# Minibinder variants against the putative Se/S carrier protein-like domain-containing protein

Target sequence: MRKKERKIVITFRTTAEAIAMESQCQKEGIPGRLIPVPRQISSGCGLSWAMPADWEGDIGPWLEDRGLRWDKIGEYFI

Starting binder: SPEIDREIERLLKELNGLIEKVKRRLPKAPGYKELMELIKIAMKYIQEGKNSDDYDDKQVAVIVLKEMISLLSKKLAQ

Predicted structure:
Amino acid sequence: MRKKERKIVITFRTTAEAIAMESQCQKEGIPGRLIPVPRQISSGCGLSWAMPADWEGDIGPWLEDRGLRWDKIGEYFI
Amino acid sequence: SPEIDREIERLLKELNGLIEKVKRRLPKAPGYKELMELIKIAMKYIQEGKNSDDYDDKQVAVIVLKEMISLLSKKLAQ
Repeated sequence: MRKKERKIVITFRTTAEAIAMESQCQKEGIPGRLIPVPRQISSGCGLSWAMPADWEGDIGPWLEDRGLRWDKIGEYFI
Repeated sequence: SPEIDREIERLLKELNGLIEKVKRRLPKAPGYKELMELIKIAMKYIQEGKNSDDYDDKQVAVIVLKEMISLLSKKLAQ
């Protein structure tokens, strides 16, 4: 069983949005990974991006600056 | 789990069949290049999940497979 941690979780409306986020993060070296959407979150797509809660930047503006689309941003223990 | 590995293989067979239909029937359709790029990137994540020992990574692969199958089926149905 995996130990729970505080994570920033971004959800998406489509798989294309989730993949675009992952691709940009790999390109820029942003820590995180795609995971199945946690059970406590309602989403249109079954994928989410989970990243460290202590990441130094502001993920909302970061997403906007790159023209990436998403559904929800939140902080969860997962 | 042998069950999730079998599911990934079954879905991969289905997805590959749909990709071949898209290449044959829709190469002039709007957004074809973007769709083929999405497929290429999706296949990368599918293979990574297939080869991972982490159940969540395998679940990501299943989700990506199902979403891509749905997307390509809709494109082919118009």

Every structure and binding effect described here is inferred by computation, not measured.

## 1. Y45→K

With the starting binder as the template, what does Y45→K in helix 2 do?

Result: The candidate is a far better predicted binder and becomes the template. Y45 lies against target I19 and E22, hydrogen-bonding to the latter. K45 gives up the I19 contact but forms a salt bridge with E22, suggesting that this acidic spot favors a positive partner.

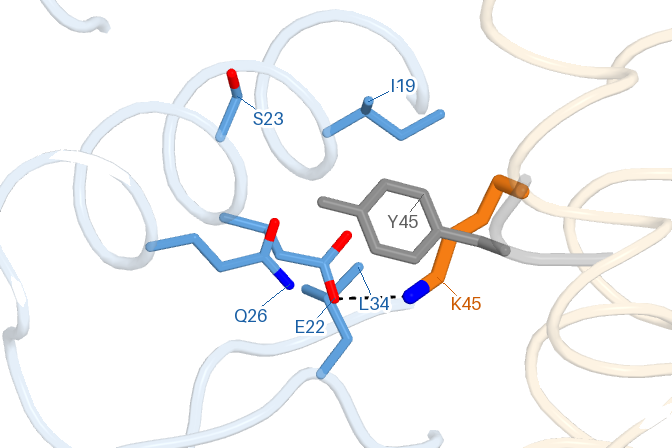
Y45→K, with the old side chain gray, the new one orange, and target I19, E22, S23, Q26 and L34 blue. Here and below, any dashes link polar atoms that lie close in one sampled model; the discussion ignores those that don't recur across predictions.

## 2. K45→W + D54→Q

How does the binder fare with K45→W + D54→Q?

Result: The pair is predicted to be very harmful. It removes two salt bridges, from K45 to target E22 and from loop residue D54 to target R33. No reliable bound arrangement emerges, so the new contacts are unknown and neither change can be blamed alone.

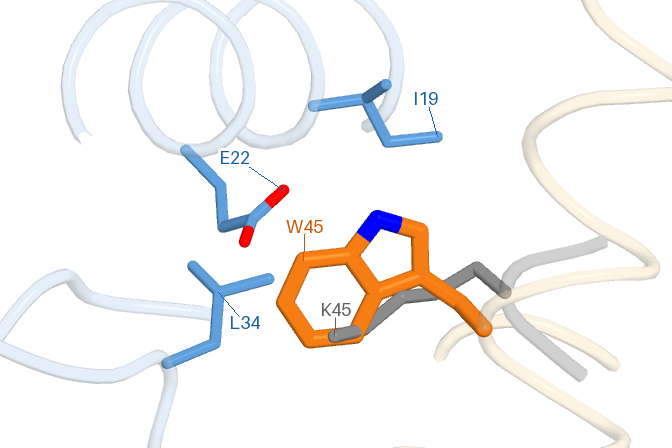
K45→W beside target I19, E22 and L34.

## 3. V60→Y + I63→L

What follows from V60→Y + I63→L in helix 3?

Result: This is a much poorer predicted binder. In the template, V60 meets target L34, I35 and L47, while I63 meets target P36, G46 and L47. The candidate cannot be placed with confidence. Tyrosine may be too bulky for this hydrophobic patch, though leucine's different branching could also matter.

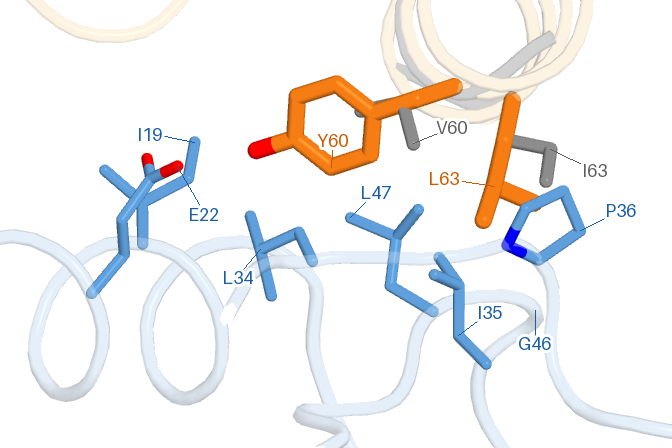
V60→Y + I63→L overlaid on the template's pose, near target L34, I35, P36, G46 and L47.

## 4. D54→E + V60→I

Each change in D54→E + V60→I adds one carbon. What is the effect?

Result: Predicted binding is about the same, and the template stays. E54 fails to keep the salt bridge to target R33. I60 retains valine's contacts and adds target P36. The changes could offset each other, or both could matter little.

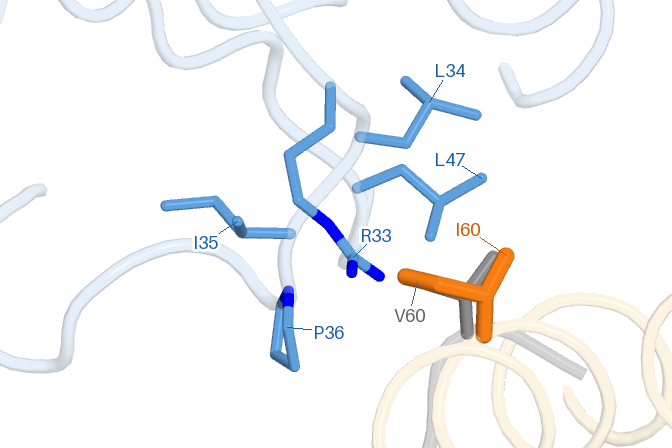
V60→I among target R33, L34, I35, P36 and L47.

## 5. A42→L

What does A42→L do in helix 2?

Result: The change is predicted to be harmless, but is not kept. A42 only grazes target I19, and L42 only grazes target T15 and I19. Binder K45 gains contact with I19, while binder L38 and I41 lose theirs with target A16 and I19, respectively. The extra bulk seems merely to redistribute the packing.

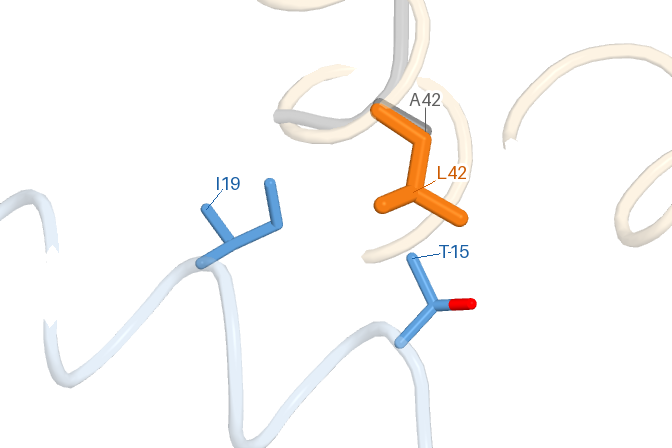
A42→L near target T15 and I19.

## 6. D57→Y + I63→M

How does D57→Y + I63→M in helix 3 compare with the template?

Result: A far poorer predicted binder results. Y57 rests against target R33, which D57 scarcely reaches in the template. However, M63 loses target P36 while keeping G46 and L47, and binder V64 leaves target T15. Flexible methionine may fit less well than isoleucine, but its effect is not isolated.

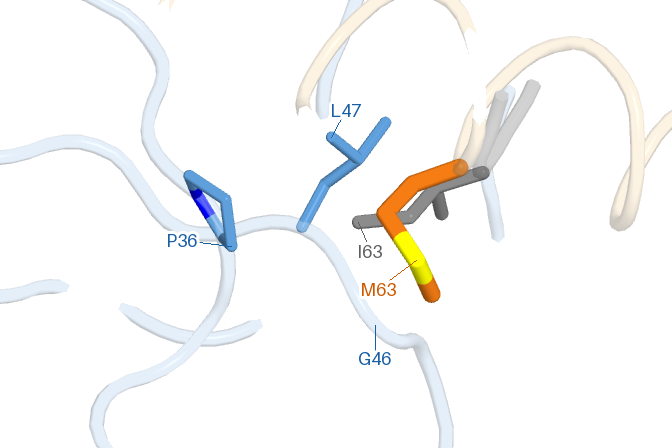
I63→M with target P36, G46 and L47.

## 7. I63→A

What happens with I63→A alone?

Result: This change is predicted to be harmful. A63 still touches target P36 and L47 but loses G46. Binder V60 loses target L47, and binder V64 shifts from target T15 to L47. Binder D56 gains a backbone hydrogen bond with target R33, and binder E67 settles against target C45. These gains apparently cannot replace isoleucine's hydrophobic bulk.

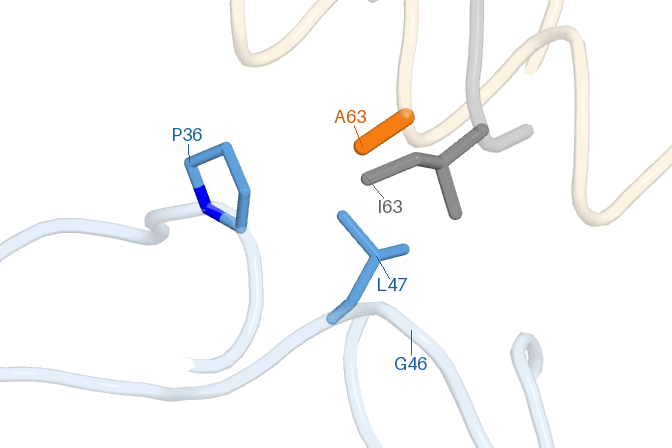
I63→A facing target P36, G46 and L47.

## 8. V60→I

What does V60→I do by itself?

Result: It is predicted to be neutral, so V60 stays. Both side chains contact target L34, I35 and L47, and the site appears to accept either branched residue. This suggests that D54→E in candidate 4 also matters little.

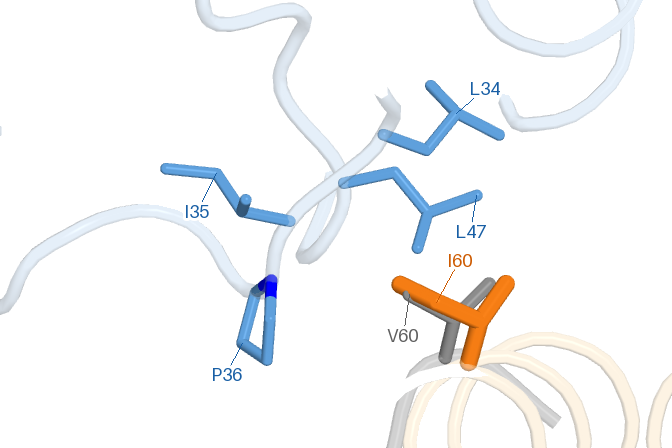
V60→I against target L34, I35, P36 and L47.

## 9. D54→R + E67→T

How does the binder respond to D54→R + E67→T?

Result: The pair is predicted to be harmless, and the template is unchanged. R54 touches target R33, replacing a salt bridge with neighboring positive charges. In helix 3, E67 lightly brushes target T15, C45 and G46, whereas T67 brushes only T15. The contacts do not explain why the charge reversal is tolerated.

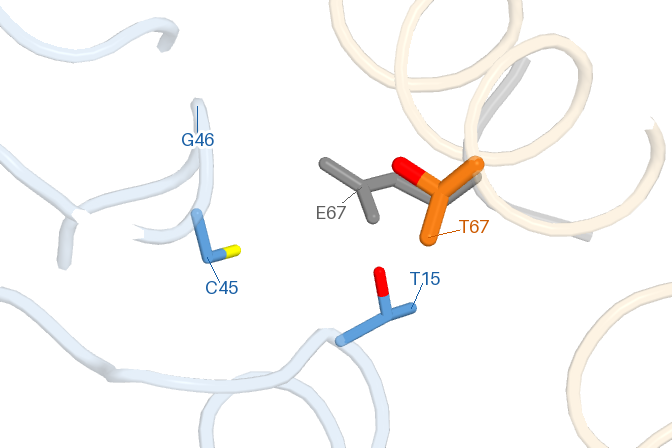
E67→T near target T15, C45 and G46.

## 10. D56→V

What is the effect of D56→V in helix 3?

Result: The change is predicted to be very helpful, and this candidate becomes the template. D56 forms a salt bridge with target R33, whereas V56 nestles against both R33 and I35. Valine plausibly suits the nonpolar surface formed by that isoleucine and the arginine's carbon chain. A charged target residue need not call for a charged partner.

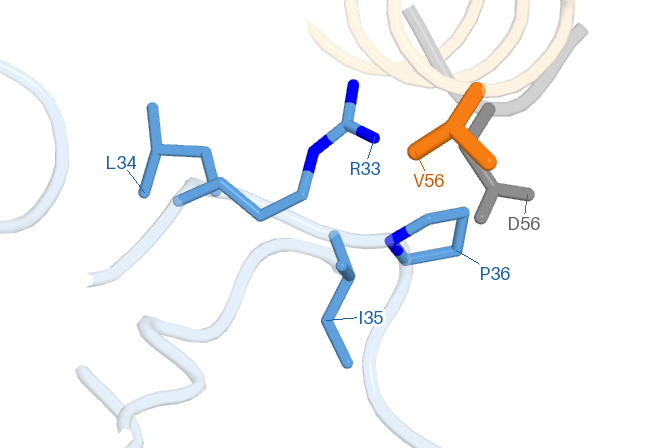
D56→V beside target R33, L34, I35 and P36.

## 11. E67→F

What comes of placing an aromatic ring in helix 3 with E67→F?

Result: The candidate is a poorer predicted binder. In the current template, E67 touches target C45 and hydrogen-bonds to target T15 and the G46 backbone. F67 lies against target T14, T15 and C45, but its ring cannot form those bonds. Their loss, or the added bulk, may outweigh the new packing.

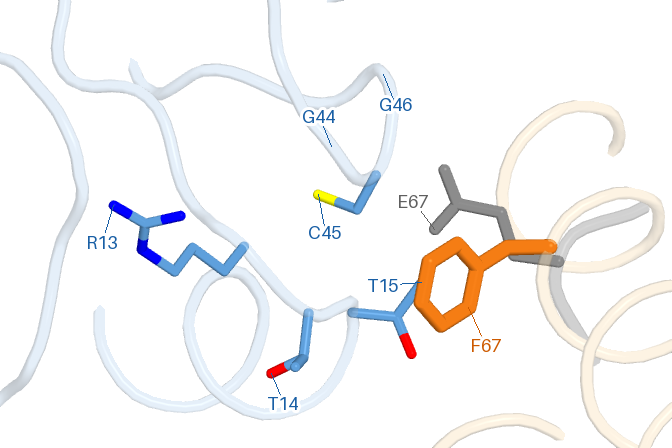
E67→F with target T14, T15, C45 and G46.

## 12. V56→W + V64→S

How does V56→W + V64→S fare in helix 3?

Result: Together, the changes are predicted to be very harmful. W56 keeps target R33 and I35 and also reaches R2 and P36. S64 loses valine's contact with target T15 and only skims L47. Binder E48 is no longer near the like-charged target E22, yet that does not rescue the candidate. Tryptophan's size, the lost packing at position 64, or both may be responsible.

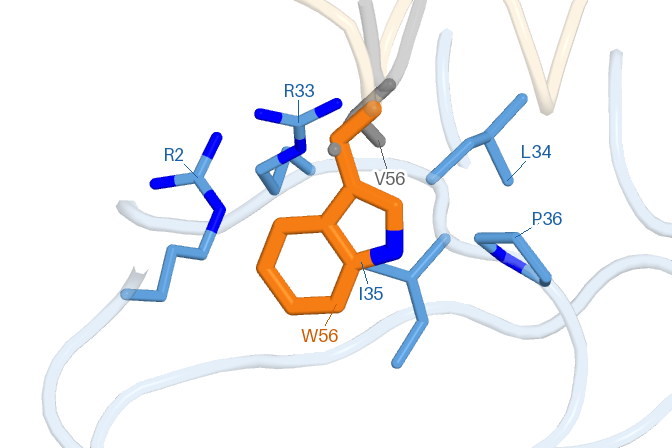
V56→W among target R2, R33, L34, I35 and P36.

## 13. I41→T + K45→M

What does I41→T + K45→M do in helix 2?

Result: It makes a poorer predicted binder. T41 still meets target I19, and M45 still meets target I19 and E22, but the salt bridge is gone. Binder E67 also loses its hydrogen bond to the target G46 backbone and replaces binder V64 in packing against target T15. The missing charge is a likely cause, consistent with candidate 1, although the two changes are not separated.

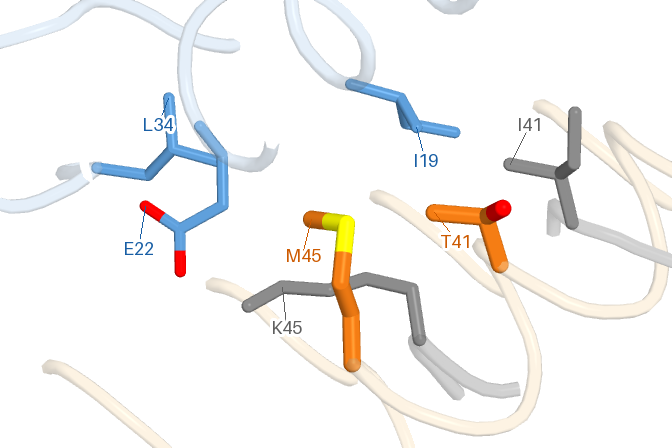
I41→T + K45→M near target I19, E22 and L34.

## 14. I41→R

What happens when I41→R introduces a positive charge?

Result: The change is predicted to be harmless, though it is not carried forward. R41 contacts target I19 as isoleucine does, probably through its carbon chain. This position appears undemanding.

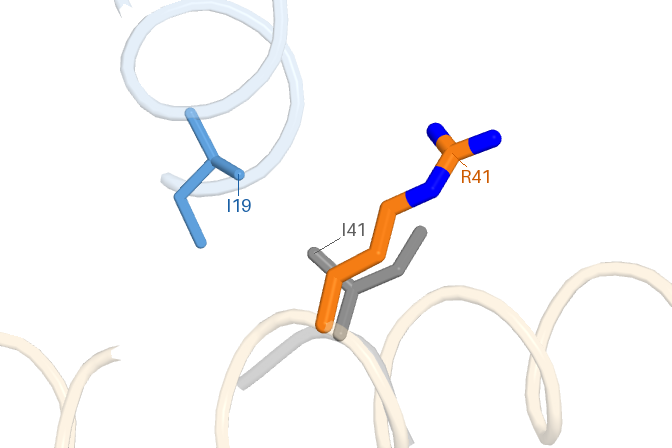
I41→R next to target I19.

## 15. V60→M + E67→T

How does V60→M + E67→T compare with the template?

Result: The candidate is a far poorer predicted binder. No dependable bound structure shows what becomes of V60's hydrophobic contacts or E67's hydrogen bonds. Since E67→T is tolerated in candidate 9, suspicion falls on the longer methionine. However, E67 makes closer contacts in this template, so its loss may now cost more.

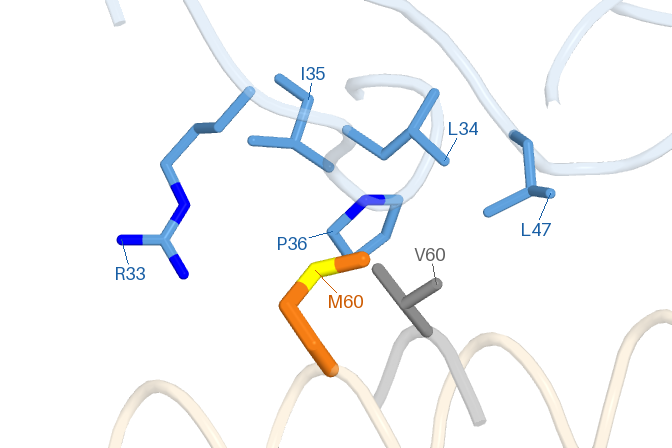
V60→M with target R33, L34, I35, P36 and L47.

## 16. I41→A + E67→N

What follows when I41→A + E67→N shortens two side chains?

Result: The pair is predicted to be helpful and joins the template. A41 keeps only a faint contact with target I19. N67 retains the hydrogen bond to target T15 and bonds to the backbone of target C45 instead of G46. A short, neutral amide may suit this target loop, but neither change is tested alone.

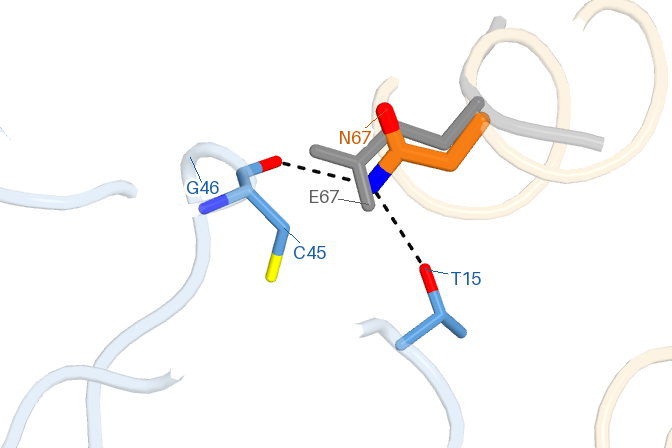
E67→N beside target T15, C45 and G46.

## What the predictions favor

Candidate 16 is the best overall. It carries I41→A + Y45→K + D56→V + E67→N and is a far better predicted binder than the starting design, with a confidently modelled interface.

Final binder: SPEIDREIERLLKELNGLIEKVKRRLPKAPGYKELMELIKAAMKKIQEGKNSDDYVDKQVAVIVLKNMISLLSKKLAQ

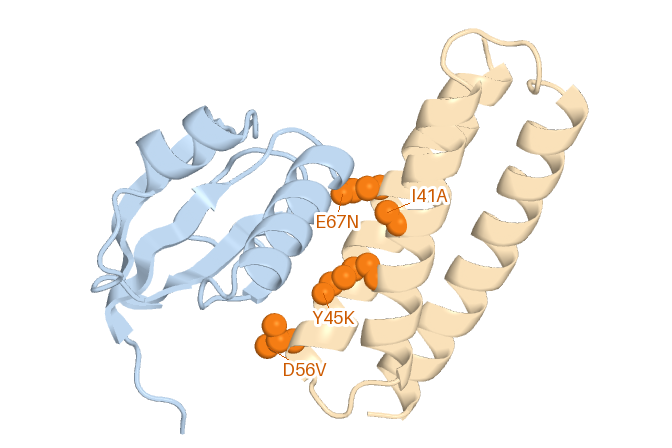
The final complex, with the target pale blue, the binder pale orange, and side chains that differ from the start as orange spheres.

The predictions favor branched hydrophobic side chains along binder helix 3. V56 covers target R33 and I35, valine or isoleucine at position 60 meets target L34, I35 and L47, and I63 fits against target P36, G46 and L47. Binder V64 adds packing against target T15.

Polar partners flank this patch. Lysine is favored at binder position 45, opposite target E22. At position 67, asparagine supplies hydrogen bonds to target T15 and the C45 backbone, though its benefit is seen only alongside A41. Binder positions 41, 42 and 54 appear more permissive.

The predictions argue against alanine at 63, phenylalanine at 67, and a return to aspartate at 56 or tyrosine at 45. Paired changes also caution, less decisively, against other uncharged residues at 45, tyrosine or methionine at 60, and the combinations D57→Y + I63→M and V56→W + V64→S.